# A nanobody against an Acinetobacter YARHG domain-containing protein

The surface this nanobody covers on its target, a YARHG domain-containing protein from Acinetobacter, is mostly helical. A patch of leucine, isoleucine and alanine lies among glutamines, lysines and an arginine, with a short loop at one edge. All structures and binding outcomes described here come from computation, and none from measurement.

Target sequence: MVLKSIAISSLVLAGFGSAYAADAQCDKLQQQKALIHAAHGYCFKDEDAKKKYGNSDCHTKKPKFSGPEAKRLAQIEEKEKELNCPKKDL

Starting nanobody: QVQLQESGGGLVQAGGSLRLSCAASGTGLSIIKAGWYRQAPGKERELVASIIRSGRTDYADSVKGRFTISRDNAKNTVYLQMNSLKPEDTAVYYCAVVDLYSTNVESEYDYWGQGTQVTVSS

Residues are numbered sequentially along each chain, without an antibody numbering scheme. The binder uses all three of its variable loops: CDR1 rests on target Leu35, CDR2 spans target Ala39 and the stretch from Lys51 to Gly54, and CDR3 runs from target Gln25 and Lys28 across to Pro68 and Arg72. Each trial is made from, and compared with, the best design so far.

## CDR3 and the surface around target Lys28

Trial 1 replaces Tyr101 with Phe, Val105 with Thr and Asp110 with Tyr, all in CDR3, and is predicted to weaken binding greatly. In the starting design, Tyr101 leans on target Pro68, Val105 lies against target Gln25, Lys28 and Leu29, and Asp110 forms a salt bridge with that lysine. The variant cannot be placed reliably, so its contacts are unknown. Tyrosine has no negative charge to offer the lysine, which is one plausible cost.

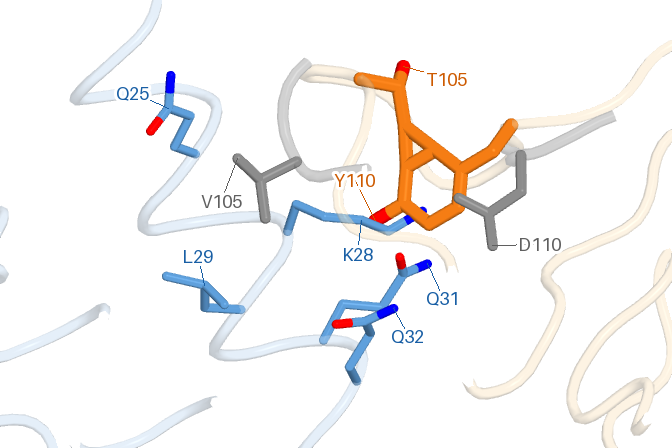
Val105 to Thr and Asp110 to Tyr, overlaid on the earlier pose near target Gln25, Lys28 and Leu29, with old side chains gray, new ones orange and target residues blue. Only one of the repeated predictions is pictured each time, with dashes for its possible hydrogen bonds; the text goes by what most predictions agree on, which may be fewer bonds.

In trial 2, Lys33 to Gln in CDR1 joins Glu106 to Phe and Tyr109 to Gln in CDR3. The variant underperforms in silico. Originally Lys33 touches target Leu35, Glu106 hydrogen-bonds to target Gln25, and Tyr109 only grazes target Lys28. No dependable model of the complex emerges, although phenylalanine clearly cannot make the glutamate's side-chain hydrogen bond.

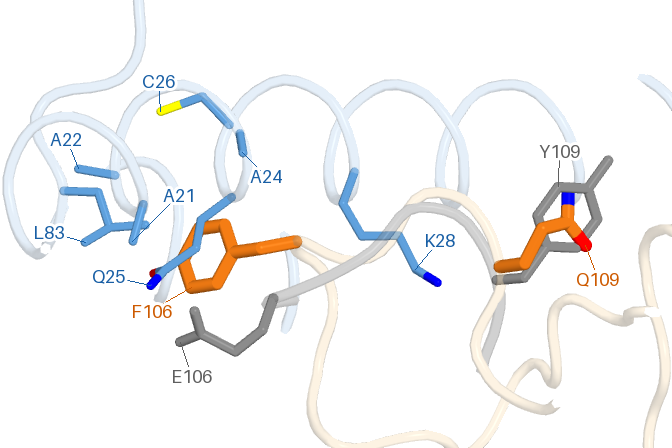
Glu106 to Phe and Tyr109 to Gln, overlaid on the earlier pose near target Gln25 and Lys28.

Trial 3 combines Ser54 to Pro in CDR2 with Asn104 to Pro and Ser107 to Arg in CDR3, and is expected to reduce affinity. The binder shifts on the target. Pro104 meets target Lys28 more fully than the asparagine did, but position 107 loses its backbone hydrogen bond to that lysine, and Pro54 finds no lasting contact. Binder Ile32 and Ile52 gain nonpolar contacts, while Arg56 lets go of target Lys51 and Lys52. Rigid prolines and a positive charge near Lys28 may both disturb the fit.

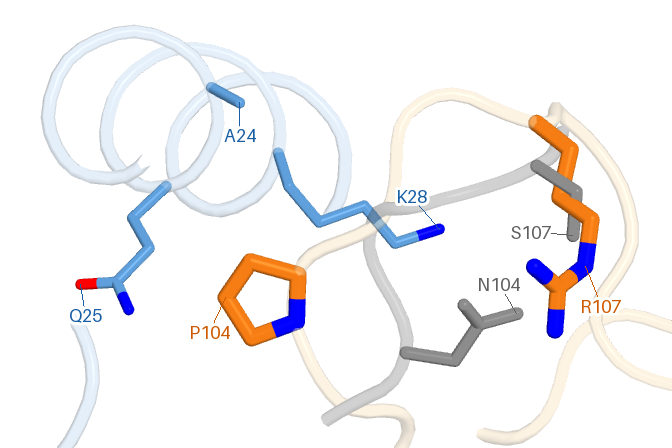
Asn104 to Pro and Ser107 to Arg near target Gln25 and Lys28, with the old binder overlaid on the new pose.

## Binder position 100 and the surface around target Ile36

Arg53 to His in CDR2, with Leu100 to Asn and Val105 to Thr in CDR3, makes up trial 4, which is predicted to weaken binding. Arg53 normally rests on target Ala39. Leu100 lies against target Ile36 and Arg72, and its backbone hydrogen-bonds to the arginine. The new binding mode is uncertain, but both CDR3 replacements put polar groups where nonpolar ones met the target, which may be unfavorable.

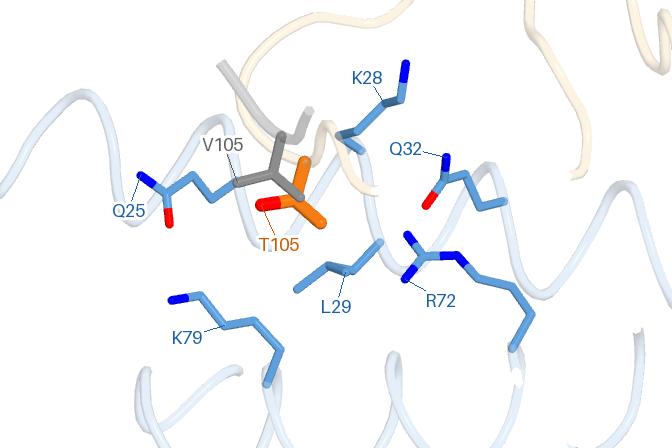
Val105 to Thr, overlaid on the earlier pose near target Gln25, Lys28 and Leu29.

Trial 5 changes Arg53 to Asp, Leu100 to Asp and Glu106 to Ser, and underperforms badly in silico. These positions had met target Ala39, Ile36 and Gln25 respectively, and the variant has no trustworthy pose. Burying a carboxylate against alanine or isoleucine costs it its surrounding water, which could outweigh any attraction to nearby target Arg72.

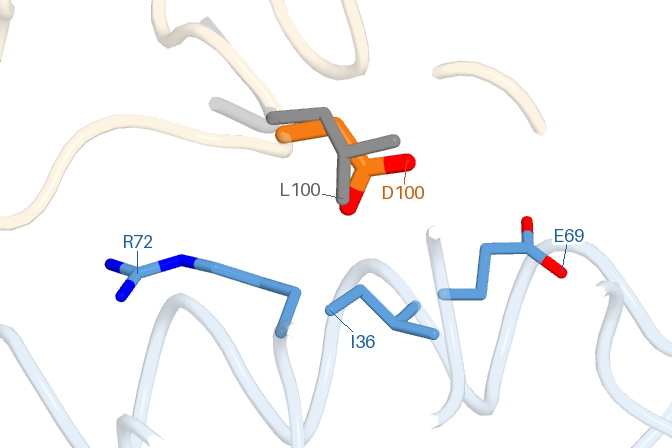
Leu100 to Asp beside target Ile36, Glu69 and Arg72.

With Leu100 to Phe and Glu108 to Ser, both in CDR3, trial 6 is expected to reduce affinity. The ring keeps the leucine's contacts and also reaches target Pro68 and Glu69, while the backbone hydrogen bond of position 108 moves from target Lys28 to Gln31. Binder Val98 gains contact with target Leu35, but Tyr101 leaves target Pro68 and Arg56 leaves target Lys52. A larger side chain may simply take over surface from its neighbor.

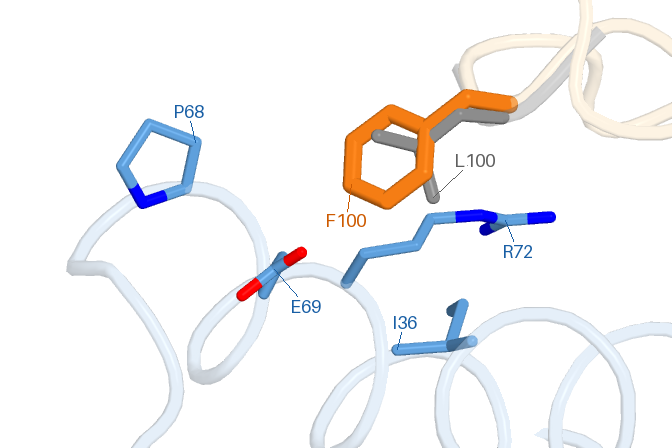
Leu100 to Phe among target Ile36, Pro68, Glu69 and Arg72.

Trial 7 brings Arg56 to Thr in CDR2 together with Leu100 to Trp and Ser102 to Tyr in CDR3. It is predicted to weaken binding sharply, and its placement is unreliable. Threonine is probably too short to replace Arg56, which hydrogen-bonds to the backbone of target Lys51 and Lys52. The two new rings may also crowd target Arg72, to which the backbone at both positions was bonded.

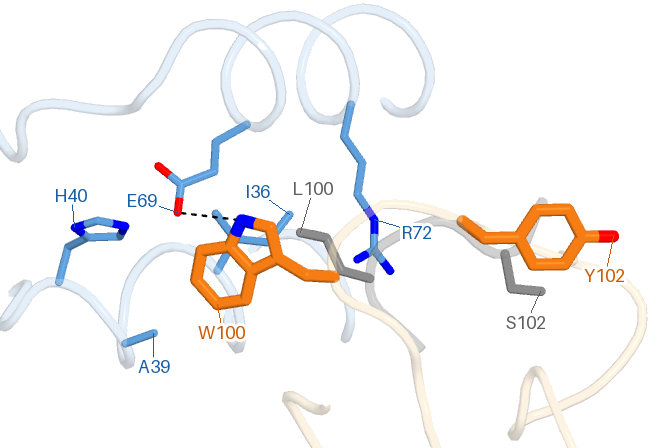
Leu100 to Trp and Ser102 to Tyr near target Ile36, Ala39 and Arg72.

## Binder position 105 and target Gln25 to Leu29

Trial 8, Arg53 to Thr and Val105 to Pro, underperforms in silico. Thr53 still meets target Ala39. Pro105 keeps only target Gln25, giving up the valine's contacts with Lys28 and Leu29, and neighboring Glu106 loses its hydrogen bond to target Gln25. Proline restricts the backbone and seems to fit this stretch less closely.

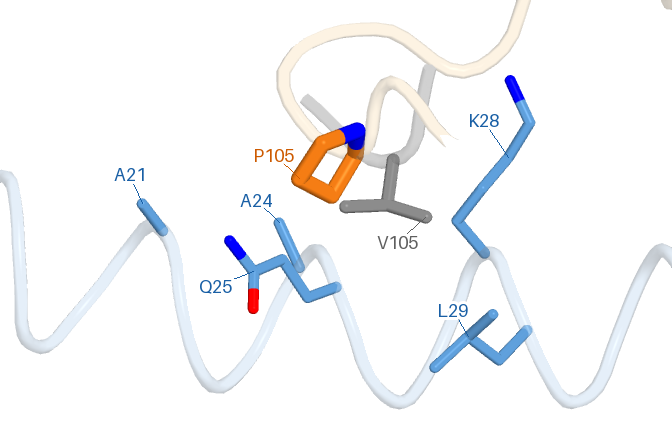
Val105 to Pro near target Gln25, Lys28 and Leu29.

Trial 9 pairs Val105 to Pro with Glu108 to Asp, and is also expected to reduce affinity. Both original residues engage target Lys28, the glutamate through its backbone, but the new contacts cannot be modelled with confidence. Aspartate preserves the charge, so suspicion falls on the recurring proline, although it is never tested alone.

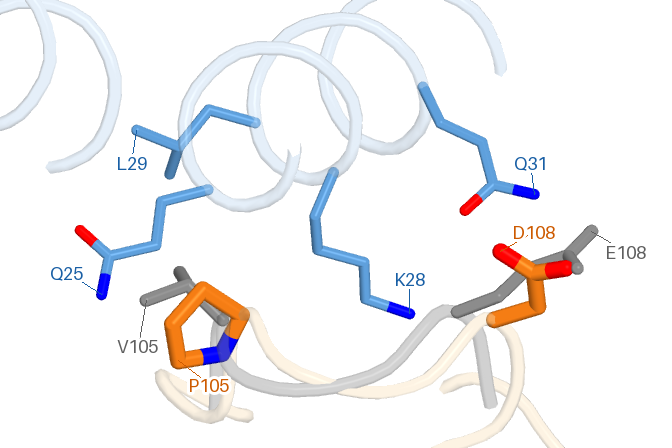
Val105 to Pro and Glu108 to Asp near target Gln25, Lys28 and Gln31.

## CDR2 at target Ala38 and Ala39, and the neighboring CDR3

Trial 10 replaces Ser54 with Gly in CDR2, and Ser102 with Thr and Tyr109 with Phe in CDR3. It outperforms the starting design in silico. Gly54, like the serine, only brushes the target. Thr102 keeps the backbone hydrogen bond to target Arg72, and Phe109 makes no lasting contact. Binder Arg56 trades its hydrogen bond to the backbone of target Lys52 for bonds to Lys50 and Gly54, while Leu100 loses its bond to target Arg72. Glycine's flexibility may let CDR2 settle differently, but the contacts offer no clear explanation. All three replacements are carried forward.

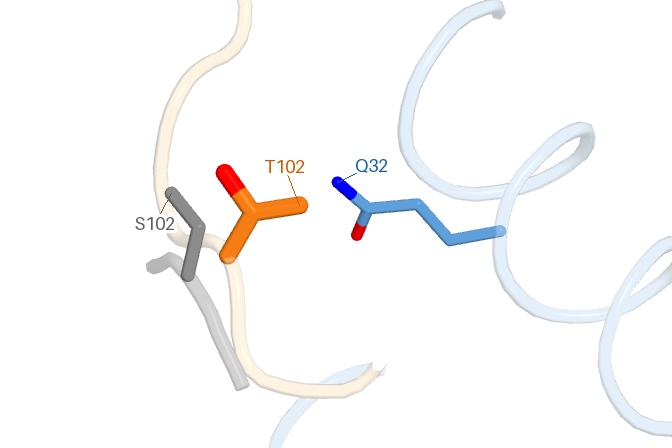
Ser102 to Thr beside target Gln32.

In trial 11, the CDR2 replacements Arg53 to Ile and Gly54 to Val are predicted to strengthen binding. Ile53 gives up a backbone hydrogen bond with target Ala39 but lies against both that alanine and Leu35. Val54 makes firm contact with target Ala38 and Asn55, which glycine only skimmed. Branched nonpolar side chains plausibly suit these exposed methyl groups. Binder Arg56 loses some of its hold on the target, while the backbones of Asp99 and Leu100 gain hydrogen bonds to target Gln32. This variant becomes the best design so far.

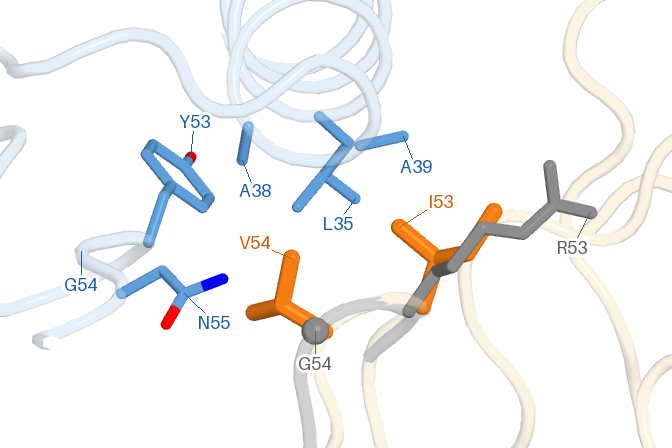
Arg53 to Ile and Gly54 to Val near target Leu35, Ala38, Ala39 and Asn55, with the old binder overlaid on the new pose.

Trial 12 changes Val54 to Thr, Leu100 to Tyr and Thr103 to Glu, and is expected to enhance affinity. Thr54, similar in shape to valine, stays on target Ala38 but leaves Asn55. In CDR3, Tyr100 keeps target Ile36 and the backbone bond to Gln32, releases Arg72, and reaches Ala39 and Glu69. It also hydrogen-bonds to that glutamate, which the side chain of Phe100 in trial 6 could not do. Glu103 lies against target Arg72, a suitable opposite charge that the threonine scarcely reached. Elsewhere, binder Lys33 gains a hydrogen bond to target Gln31, and Asp99 loses its bond to Gln32. The replacements share the credit, and all are kept.

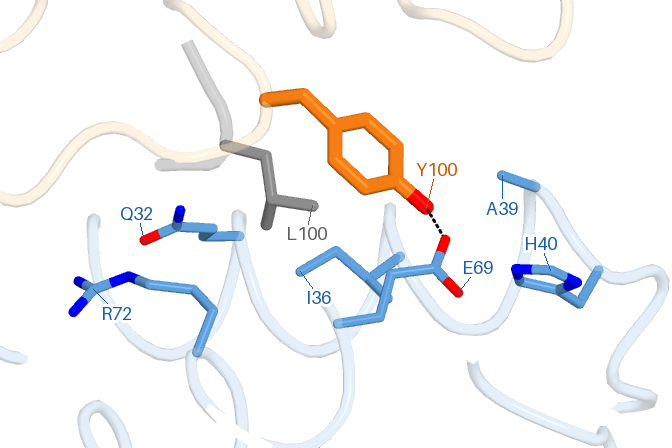
Leu100 to Tyr among target Gln32, Ile36, Ala39, Glu69 and Arg72.

## Binder positions 53, 100 and 105 across the helices

Trial 13 returns Ile53 to Arg and changes Val105 to Tyr, and is predicted to weaken binding markedly. The binder moves to a different pose. Neither new side chain holds the target steadily, whereas Ile53 had met target Ala39 and Val105 had met Gln25 and Leu29. Binder Tyr101 also loses target Pro68, Glu69 and Arg72, so the disturbance spreads beyond the replaced residues.

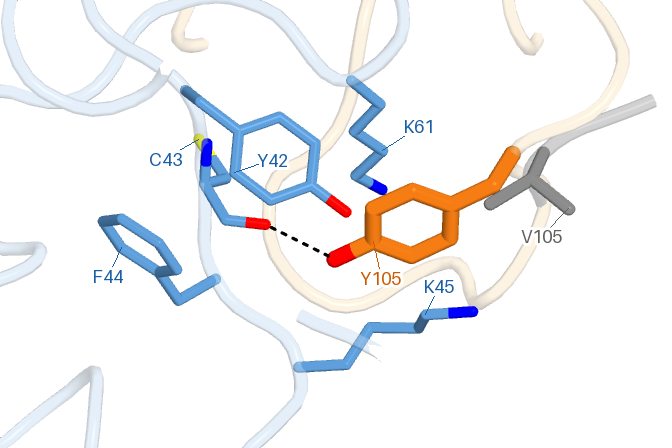
Val105 to Tyr with target Tyr42, Phe44, Lys45 and Lys61, with the old binder overlaid on the new pose.

Trial 14 combines Ile53 to Arg, Tyr100 to Leu and Asn104 to Ile, and underperforms by a wide margin in silico. No reliable pose shows whether position 104 keeps the asparagine's backbone hydrogen bond to target Lys28. Leucine cannot reproduce the tyrosine's bond to target Glu69, and arginine brings a charge back beside target Ala39.

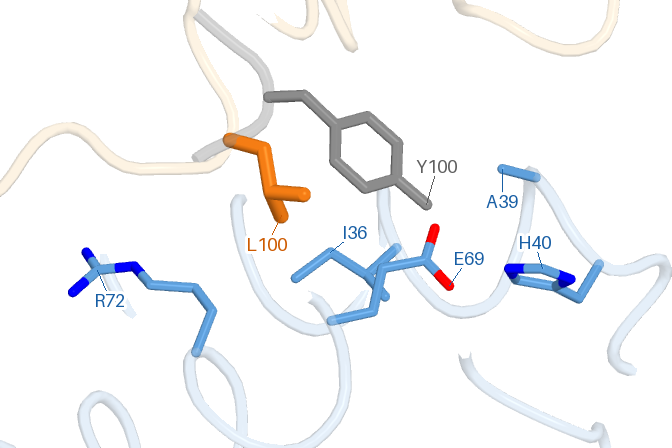
Tyr100 to Leu near target Ile36, Ala39, Glu69 and Arg72.

For trial 15, the replacements are Tyr100 to Leu, Asn104 to Ile and Val105 to Tyr, and they are expected to reduce affinity. Leu100 meets target Ile36 and Arg72 but abandons Gln32, Ala39 and Glu69. Ile104 keeps the backbone bond to target Lys28. Tyr105 retains the valine's contacts, extends to target Lys79 and hydrogen-bonds to Arg72. Those gains apparently fail to offset the losses, which include hydrogen bonds from binder Lys33, Arg56 and Thr102.

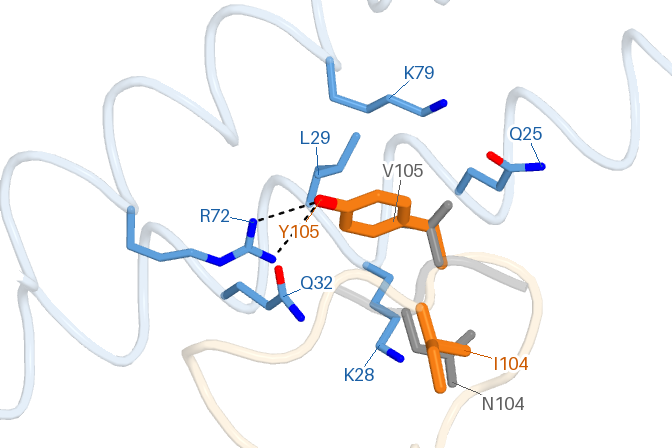
Val105 to Tyr and Asn104 to Ile near target Gln25, Lys28, Leu29, Arg72 and Lys79.

Trial 16 takes Ile53 to Arg, Tyr100 to Leu and Val105 to Tyr, and is predicted to weaken binding greatly. Tyr105 again spreads over the target and bonds to Arg72, Leu100 again misses target Glu69, and other CDR3 residues gain contacts. In CDR2, however, Arg53 hardly reaches target Ala39, Thr54 leaves Ala38, and Arg56 loses its bond to target Gly54. Among trials 13 to 16, the large setbacks all contain Arg53, which suggests that isoleucine helps seat CDR2, though no variant isolates it.

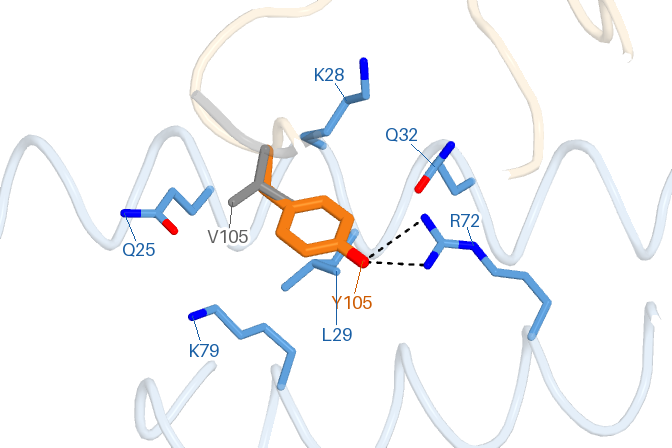
Val105 to Tyr among target Gln25, Lys28, Leu29, Arg72 and Lys79.

## CDR1, binder Arg56 and the surface around target Arg72

Lys33 to Gln, Arg56 to Gln and Thr102 to Tyr form trial 17, which underperforms severely in silico. Each original residue makes hydrogen bonds: Lys33 to target Gln31, Arg56 to the backbone of target Lys51, Lys52 and Gly54, and Thr102, through its own backbone, to target Gln32 and Arg72. The variant's pose is unresolved. Glutamine lacks arginine's reach and its broad array of donors, and a ring at position 102 may be too bulky.

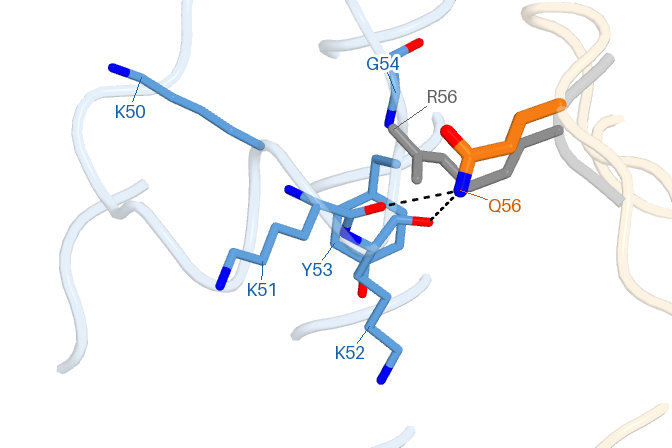
Arg56 to Gln beside target Lys50 to Gly54.

Trial 18 changes Ile32 to Met in CDR1, and Tyr101 to His and Thr102 to Trp in CDR3. A large reduction in affinity is expected. Ile32 had rested on target Leu35 and Tyr101 on target Pro68, Glu69 and Arg72, but the variant yields no credible complex. As in trials 7 and 17, an aromatic residue at position 102 accompanies the loss of a reliable pose, hinting at limited room between target Gln32 and Arg72.

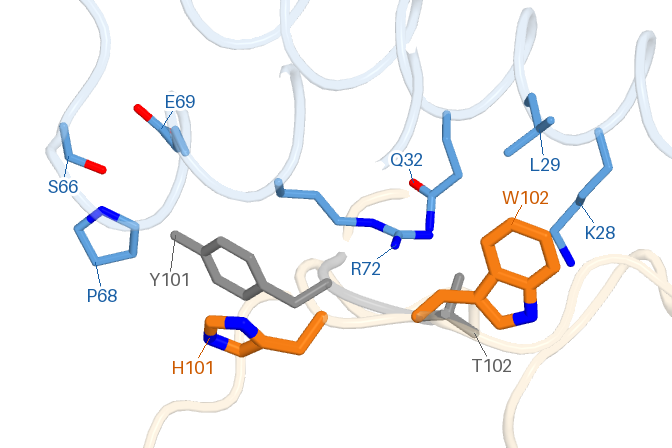
Thr102 to Trp and Tyr101 to His near target Gln32, Pro68, Glu69 and Arg72.

Trial 19 replaces Ile32 with Lys, Tyr101 with Phe and Glu106 with Met, and is predicted to weaken binding substantially. Phe101 preserves the tyrosine's contacts, and Met106 sits closer to target Gln25 than the glutamate did. Lys32, however, nearly loses target Leu35, a nonpolar partner poorly suited to a charged residue. Binder Tyr100 also shifts from target Glu69 toward Arg72, and Asn104 loses its bond to target Lys28. The lysine is a plausible cause, but not a proven one.

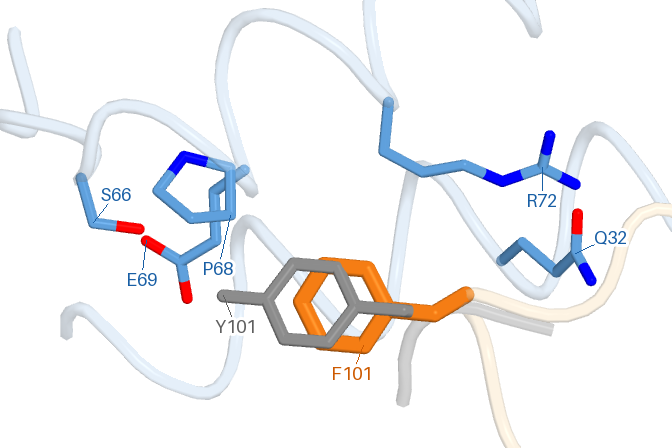
Tyr101 to Phe against target Pro68, Glu69 and Arg72.

## The whole interface

The best design overall comes from trial 12. It carries Ile53, Thr54, Tyr100, Thr102, Glu103 and Phe109, has a confidently modelled interface, and far outperforms the starting design in silico.

Final nanobody: QVQLQESGGGLVQAGGSLRLSCAASGTGLSIIKAGWYRQAPGKERELVASIIITGRTDYADSVKGRFTISRDNAKNTVYLQMNSLKPEDTAVYYCAVVDYYTENVESEFDYWGQGTQVTVSS

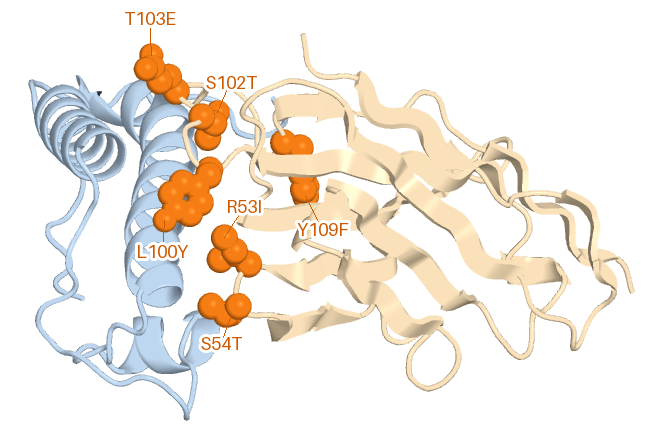
The whole final complex, with the target pale blue, the binder pale orange and side chains that differ from the start shown as orange spheres.

The predictions favor a nonpolar center, with binder Ile32 and Ile52 on target Leu35, Ile53 on Ala39, and a small branched residue at position 54 on Ala38. They favor tyrosine at position 100, whose ring covers target Ile36 while its hydroxyl can reach Glu69, and an aromatic ring at position 101 over target Pro68. Compact side chains suit position 102, between target Gln32 and Arg72, and position 105, against target Gln25 and Leu29.

Around that center, the favored design has matched polar partners: binder Lys33 with target Gln31, Arg56 with the backbone from target Lys51 to Gly54, Glu103 with target Arg72, and Asp110 with target Lys28. The backbone at binder positions 104 and 107 also holds that lysine.

Because replacements always come in groups, the warnings are inferences. The predictions disfavor charge at binder positions 32 and 53, small polar residues at 100, large rings at 102, proline or tyrosine at 105, and shortening Arg56. Above all, they disfavor extra contact in one place when it comes with a looser fit across the rest of the interface.